User: The target is a CopY family transcriptional regulator from an unclassified Streptomyces.

Target sequence: MADRTTGGAGHSRRRGRGALEAEMLGALRQASTPATVGWVQERLGGDLAYTTVMTILTRLHAKGAVVRERVGQSFQWTLISRGAP

Starting nanobody (VHH) sequence: QVQLQESGGGLEQPGGSLRLSCATSGVNINKVWIGWYRQAPGKQRELVATFIGANDAVYADFVEGRFTISRDNAKNTVYLQMNGLRPEDTAVYYCHALRDYSESGRNDEYWGQGTQVTVSS

Co-folded model of the target and the binder:
């Protein structure tokens, strides 16, 4: 279980799983197009590993919060909303 | 060449159980993301459960503790134990493997042919 009370060394951000999921959802809400893992990495400061972002997106997908679509050789991720497809 | 072969689907009653198997070849099942998706008629394919590496698994919320993913490394086989089956679990269940390629954004994705699970009402 992620510990939200732990202070991060050298960073102002909290690194618990729930906090990172919330940051990712916030970033995806601001995306004008479906987001790639690379886009998410850069939006969240650029220090997250690709596999970390993929893991969290996959957990959000399992929760029904995002959809994954294969486009060419990569995945794109979109919040599940009633807004726009 | 990666091959995924599902088996174990069938017709069940509500509350019943099935165990799905995915026999694999050409892949190290501890170094890929491997698991199960399903697709009901008229719906998009959706994640059911998947390993995300050697020691961690993700389950869709709708599983609600009823399904358990496992694997047998000696047999190169991944399983989905499905208990408490409901009519809404009716779908084709697919074995799915994913090799993650970070900087290219390329993901080597492999699918089995699927096995039908039908839960009568």
């Amino acid at each position: 279980m992620a510990d939200r009370t732990t202070g991060g060394a050298g960073h102002s951000r909290r690194r618990g799983r729930g906090a990172l999921e919330a940051e990712m959802l916030g970033a995806l809400r601001q995306a004008s197009t479906p987001a790639t893992v690379g886009w998410v990495q850069e939006r969240l400061g650029g220090d997250l590993a690709y596999t970390t972002v993929m893991t969290i997106l996959t957990r959000l997908h399992a929760k029904g919060a995002v959809v994954r679509e294969r486009v060419g050789q990569s995945f794109q991720w979109t919040l599940i909303s009633r807004g726009a497809p | 060449q990666v091959q995924l072969q599902e088996s174990g689907g069938g017709l069940e009653q509500p509350g019943g159980s099935l165990r799905l198997s995915c026999a694999t070849s050409g892949v190290n099942i501890n170094k890929v993301w491997i698991g199960w998706y399903r697709q009901a008629p008229g719906k998009q394919r959706e994640l059911v459960a998947t390993f995300i590496g050697a020691n961690d698994a993700v389950y869709a919320d709708f599983v609600e503790g009823r399904f358990t993913i496992s694997r047998d490394n000696a047999k190169n086989t991944v399983y989905l134990q499905m208990n408490g089956l409901r009519p809404e679990d009716t779908a084709v269940y697919y074995c799915h493997a994913l090799r993650d390629y970070s900087e290219s954004g390329r993901n080597d994705e492999y699918w089995g042919q699927g096995t039908q699970v039908t839960v009568s009402s």

Advisor: All structures and binding effects here are computed rather than measured.

User: Numbering each chain sequentially, binder Glu109 in CDR3 forms salt bridges with target Arg68 and Arg70 and lies against Phe75. What does E109T do?

Advisor: The variant is a much poorer predicted binder. No reliable binding mode emerges, probably because a short, neutral threonine cannot replace the carboxylate that pairs with the arginines.

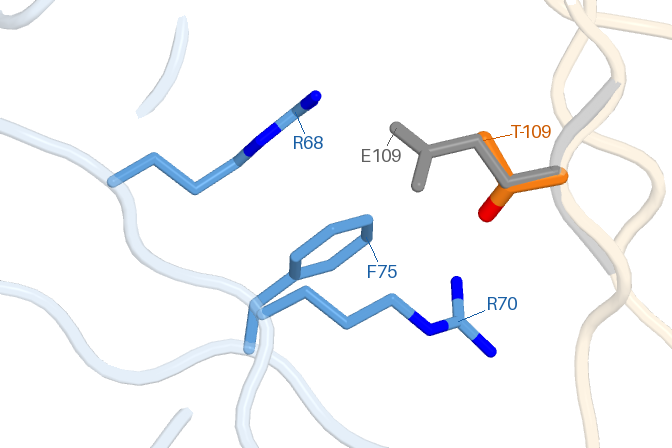
E109T, with the old side chain in gray, the new one in orange, and target Arg68, Arg70 and Phe75 in blue. In every panel, a dashed line is a polar contact in that particular model; the discussion ignores those that don't recur across predictions.

User: Binder Ser102, also in CDR3, only grazes target Tyr50. What about S102R?

Advisor: It is expected to hurt. The binder's placement becomes uncertain, and a long, charged side chain may be hard to accommodate here.

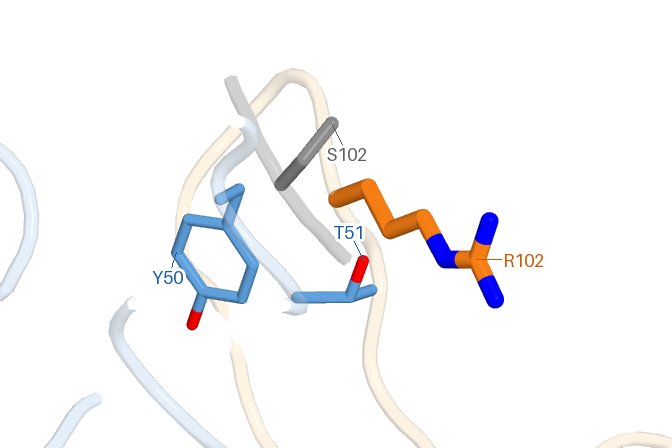
S102R beside target Tyr50 and Thr51.

User: CDR3 Leu98 rests against target Phe75. How does L98Y fare?

Advisor: The calculation strongly disfavors it and finds no dependable complex. Tyrosine's rigid ring and hydroxyl may not fit the space that leucine fills.

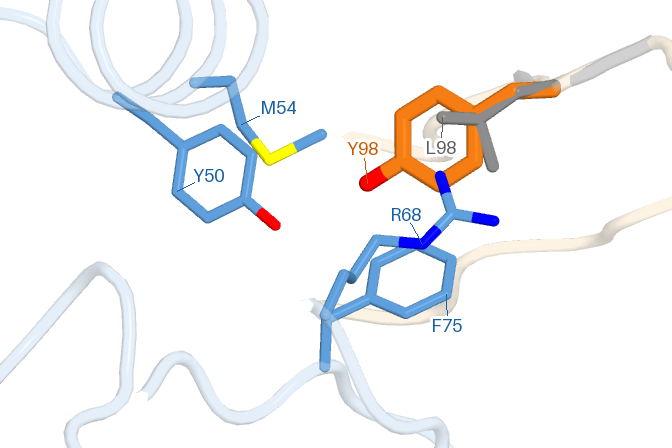
L98Y with target Tyr50, Met54, Arg68 and Phe75.

User: CDR3 Asn107 hydrogen-bonds to target Tyr50, contacts Phe75, and uses its backbone to bond with Arg70 and the Gln73 backbone. What happens with N107G?

Advisor: The predicted effect is strongly negative. No convincing arrangement is found. Glycine removes the side chain and probably loosens a stretch of backbone that itself holds the target.

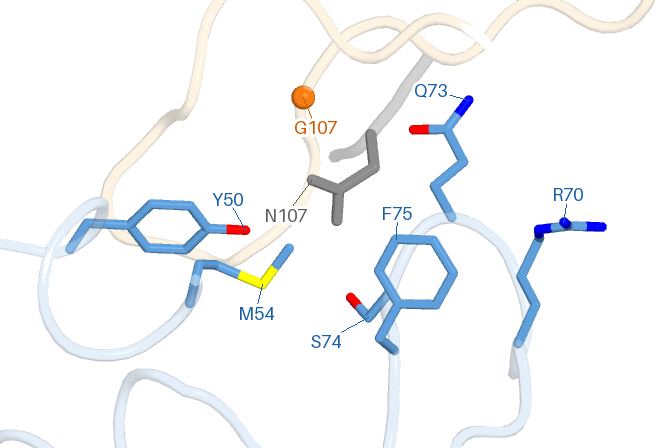
N107G among target Tyr50, Arg70, Gln73 and Phe75.

User: Back at binder Ser102, with its faint contact to target Tyr50, what does S102P do?

Advisor: This variant is a better predicted binder and becomes the working design. Pro102 sits against Tyr50, plausibly giving the aromatic ring a nonpolar partner while stiffening the loop. Binder Tyr37, His96 and the Gly105 backbone gain hydrogen bonds to target His61, Arg68 and Ser74, respectively, while binder Asp61 loses its backbone bond to target Ala62.

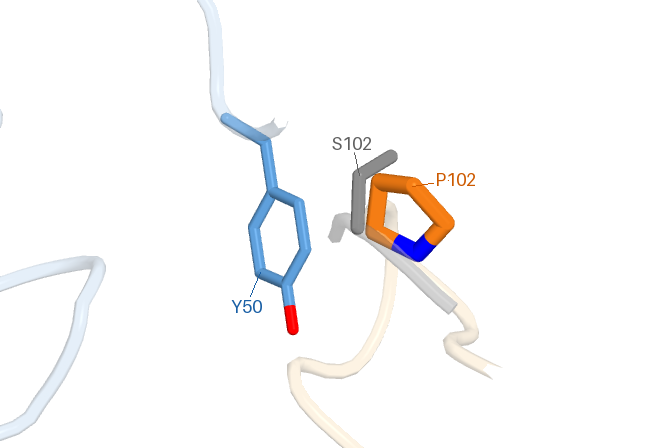
S102P next to target Tyr50.

User: In CDR3, Leu98 touches target Phe75 and Arg106 touches target Gln73. What if L98D and R106G are combined?

Advisor: Together they are predicted to be highly deleterious, leaving no trustworthy model of the complex. A charge beside Phe75 or a floppier loop could be responsible, but the effects cannot be separated.

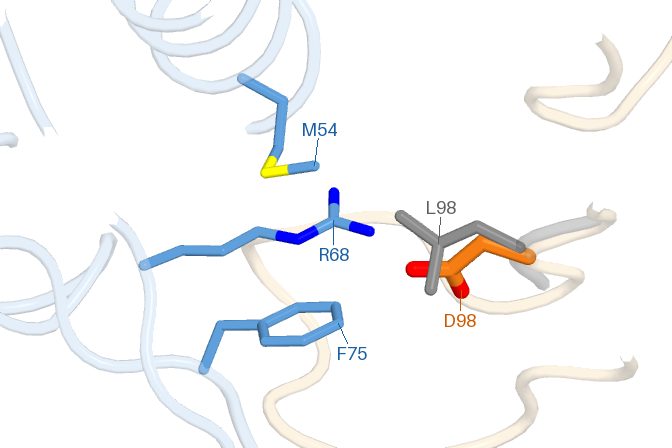
L98D with target Met54, Arg68 and Phe75.

User: And R106L with E109W? Binder Arg106 lies against target Gln73, while binder Glu109 now pairs with target Arg68 and contacts Phe75.

Advisor: The pair is expected to hurt badly, and the binder has no well-defined position. Losing the carboxylate is a likely cause, given E109T, though the share of R106L is unknown.

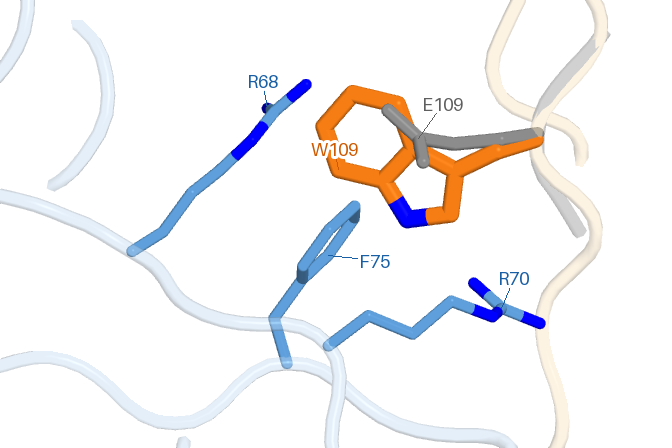
E109W with target Arg68, Arg70 and Phe75.

User: In CDR2, Asp56 forms a salt bridge with target Arg59. How does D56P compare?

Advisor: It gives a poorer predicted binder. Pro56 makes no lasting target contact, binder Trp33 loses target Thr55, and binder Ile52 picks up target Thr58. That added packing apparently cannot make up for the missing charge pair.

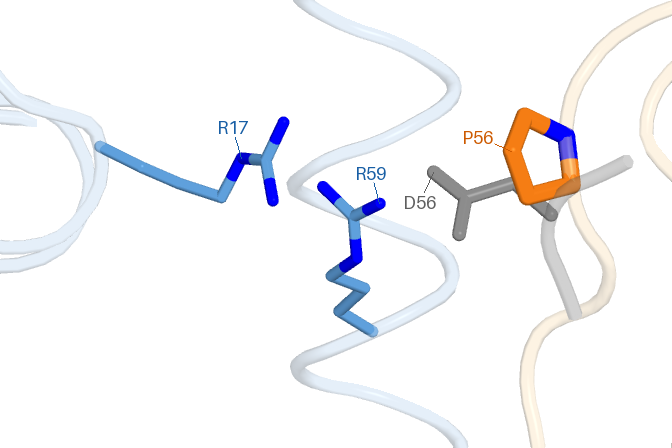
D56P with target Arg17 and Arg59.

User: The backbone of binder Gly105 bonds to target Ser74, and binder Asn107 has hydrogen bonds with target Tyr50, Arg70, Gln73 and the Phe75 backbone. What about G105T plus N107F?

Advisor: They are heavily disfavored by the calculation, which settles on no clear binding mode. Phenylalanine adds bulk and cannot make asparagine's side-chain hydrogen bonds, but the threonine may also contribute.

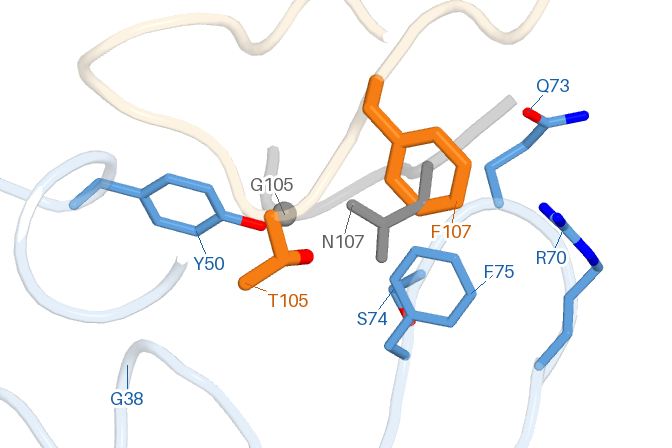
G105T and N107F among target Tyr50, Arg70, Gln73, Ser74 and Phe75.

User: CDR3 Asp100 lies against target Tyr50. What is the effect of D100L?

Advisor: The predicted effect is positive, so D100L joins S102P in the working design. Leu100 reaches both Tyr50 and Met54 on the target, a patch that likely suits a hydrocarbon better than a charge. Binder Asp61 regains its bond to target Ala62, and binder Glu109 nestles against target Arg70, although hydrogen bonds to target Ser74 and the Phe75 backbone disappear.

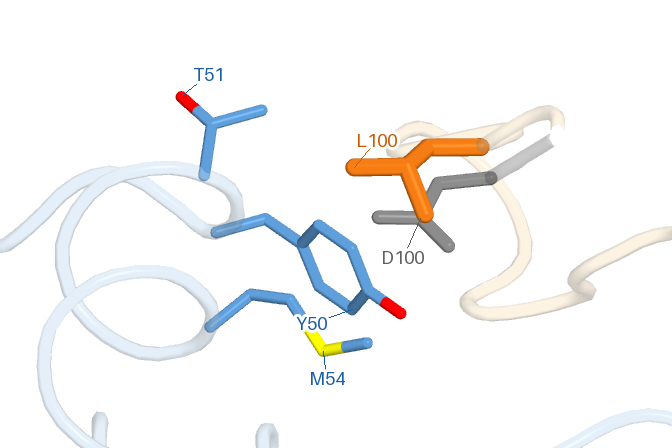
D100L beside target Tyr50, Thr51 and Met54.

User: CDR2 Ile52 contacts target Thr55. How does I52Q do?

Advisor: It is predicted to be deleterious. Gln52 bonds to the Thr55 backbone and touches Thr55 and Thr58, but binder Leu100 loses target Met54, and the backbone bond to target Ala62 goes too. The longer side chain may gain its contacts by shifting the binder.

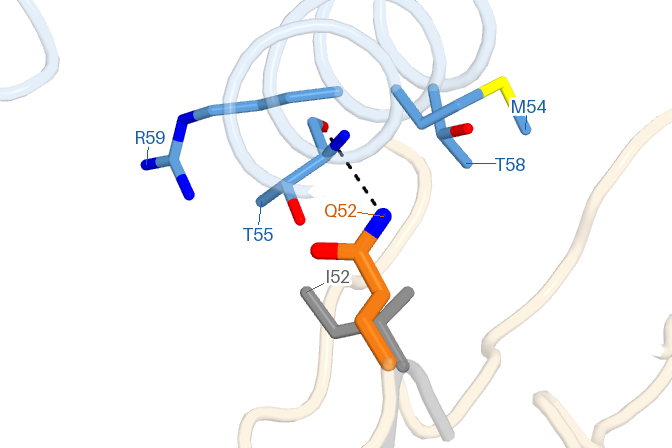
I52Q with target Met54, Thr55, Thr58 and Arg59.

User: Binder Glu109 now bridges target Arg68 and Arg70 and still meets Phe75. What about E109Y?

Advisor: The result is a far poorer predicted binder, with no credible docking arrangement. As with threonine and tryptophan, the negative charge is gone, and an aromatic ring seems to be no substitute.

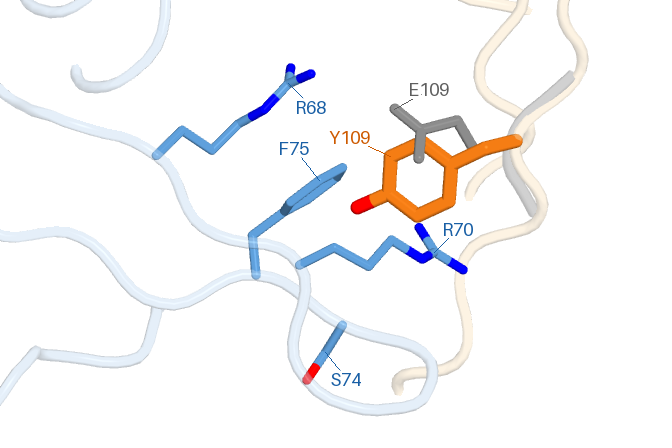
E109Y with target Arg68, Arg70, Ser74 and Phe75.

User: What does I52M do at the contact between binder Ile52 and target Thr55?

Advisor: It is expected to hurt severely, and the complex cannot be modelled with confidence. Methionine and glutamine are both longer and more flexible than isoleucine, suggesting that a compact, branched shape matters here.

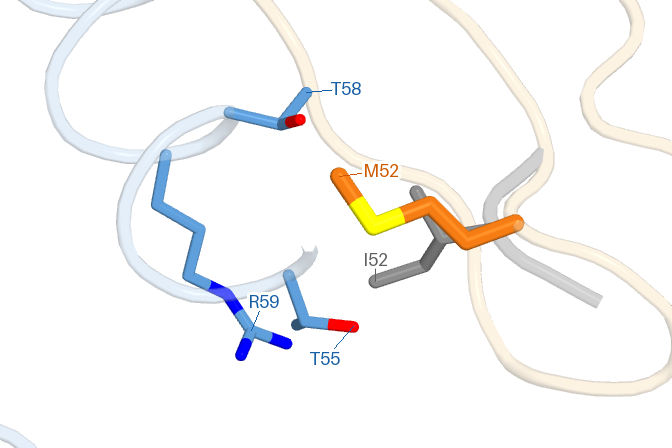
I52M near target Thr55, Thr58 and Arg59.

User: CDR2 Ala57 has no stable target contact, and CDR3 Gly105 now just brushes target Tyr50, Gln73 and Ser74. What happens with A57T and G105H?

Advisor: The calculation favors the pair, and both enter the working design. The Thr57 backbone bonds to target Arg59, while His105 bonds to target Gln41 and leans on Tyr50. Binder Asn107 trades its hydrogen bond to Tyr50 for one to target Arg70, and binder Leu100 loses target Met54. The added contacts plausibly explain the gain, but neither edit can be credited alone.

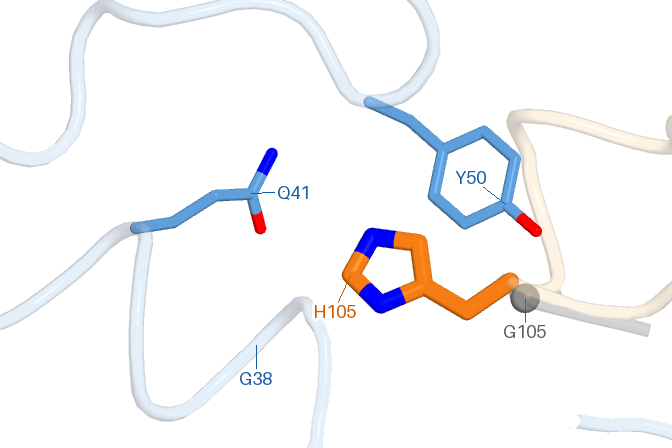
G105H with target Gly38, Gln41 and Tyr50.

User: Binder Leu98 still rests on target Phe75. How about L98W?

Advisor: The predicted effect is sharply negative. Trp98 reaches target Met54 and Arg68 as well as Phe75, but binder Trp33 loses target Thr58, and binder Asn107 and Glu109 each lose some contact with target Arg70. The large ring probably crowds its neighbors, as tyrosine may.

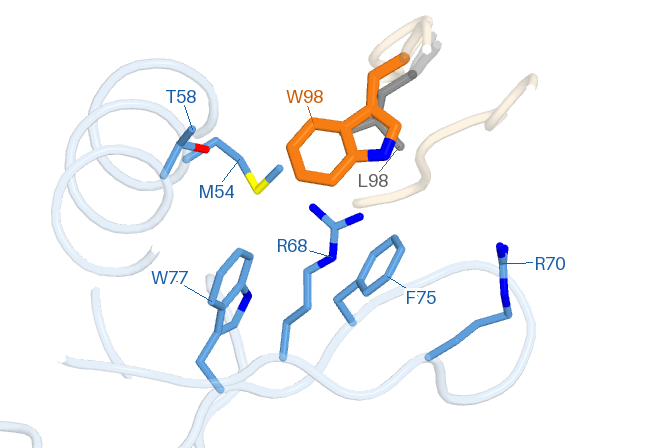
L98W among target Met54, Thr58, Arg68, Arg70 and Phe75.

User: CDR2 Val58 lies against target Arg59, and binder Leu98 against target Phe75. What do V58W and L98I do together?

Advisor: They make a much poorer predicted binder. Ile98 keeps the Phe75 contact, while Trp58 meets target Ala62 instead of Arg59. Binder Leu47 loses target His61, and binder Thr57 and Asp61 lose their backbone bonds to the target. Tryptophan may wedge this edge apart, though L98I could share the blame.

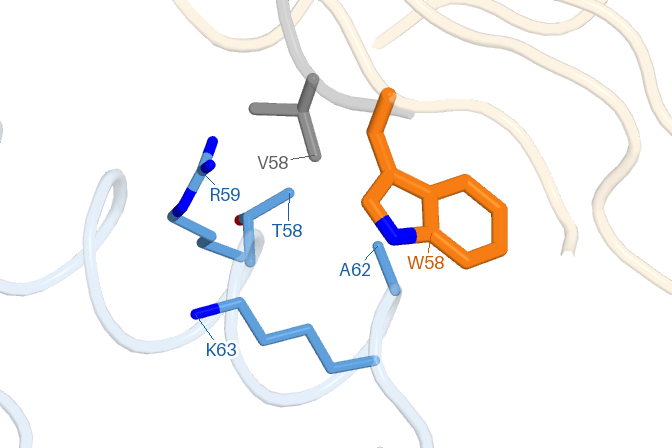
V58W with target Thr58, Arg59, Ala62 and Lys63.

User: CDR3 Asp108 has only a glancing contact with target Arg70. What does D108Y do?

Advisor: It is predicted to be neutral, so the working design keeps Asp108. Tyr108 touches and hydrogen-bonds to target Gln73, and the contacts do not explain why this brings no gain.

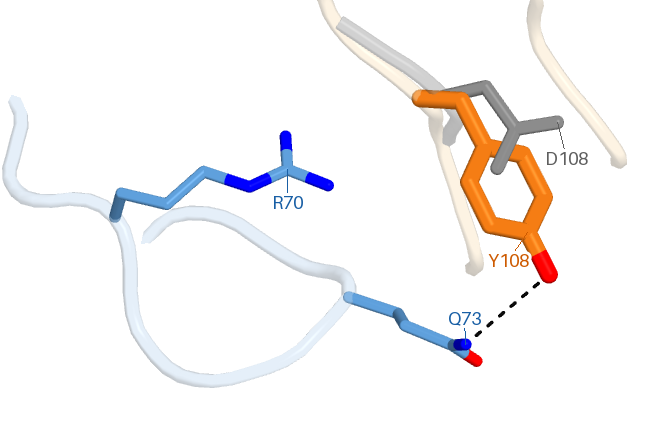
D108Y beside target Arg70 and Gln73.

User: And V58P, where binder Val58 meets target Arg59?

Advisor: Predicted binding is about the same, and Val58 stays. Pro58 keeps the Arg59 contact. Binder Thr57 and Asp61 lose their backbone bonds to the target, while binder Tyr37 bonds to target His61 and binder Ile52 reaches target Thr58, so the changes may cancel.

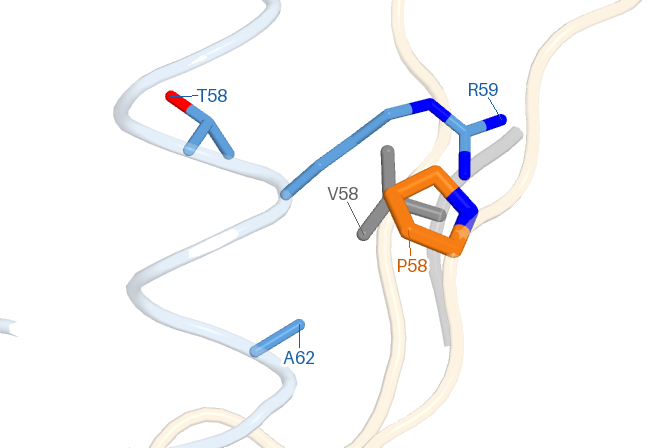
V58P with target Thr58, Arg59 and Ala62.

User: Which design comes out best overall?

Advisor: The one carrying A57T, D100L, S102P and G105H. It is a far better predicted binder than the starting nanobody, and its interface is modelled with confidence.

Final sequence: QVQLQESGGGLEQPGGSLRLSCATSGVNINKVWIGWYRQAPGKQRELVATFIGANDTVYADFVEGRFTISRDNAKNTVYLQMNGLRPEDTAVYYCHALRLYPESHRNDEYWGQGTQVTVSS

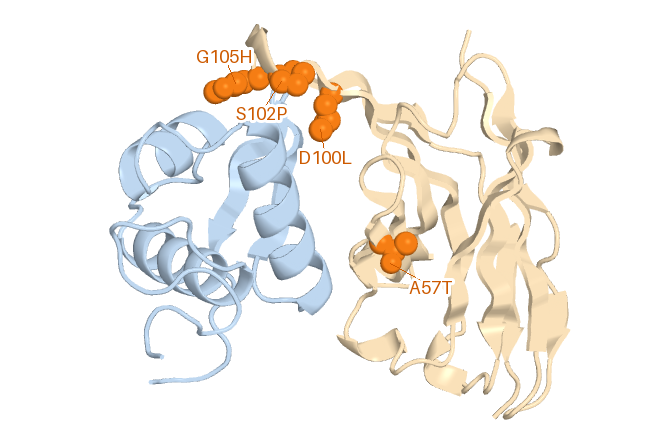
The whole final complex, with the target in pale blue, the binder in pale orange, and the side chains changed by A57T, D100L, S102P and G105H as orange spheres.

User: What does this target want from a binder?

Advisor: The predictions favor acidic side chains facing its arginines: binder Glu109 at target Arg68 and Arg70, and binder Asp56 at target Arg59. They also favor modestly sized hydrophobic residues, with binder Leu98 on target Phe75 and binder Ile52 on target Thr55, and a small polar Asn107 that ties CDR3 to target Arg70 and Gln73. Binder Trp33, Tyr37, Leu47, Asp61 and His96 add modelled contacts, although no edit tests them.

The predicted gains lie mostly around target Tyr50, which suits nonpolar leucine and proline at binder positions 100 and 102. Binder His105 joins that patch, with the caveat that it is favored as a pair with Thr57. Binder position 108 tolerates tyrosine and 58 tolerates proline, without evident benefit.

On the binder, the predictions argue against removing the charge at 56 or 109, replacing Asn107 with glycine, or placing arginine at 102, aromatic rings at 98 or longer flexible side chains at 52. Extra contacts at one position are not expected to help when they cost the fit of the surrounding interface.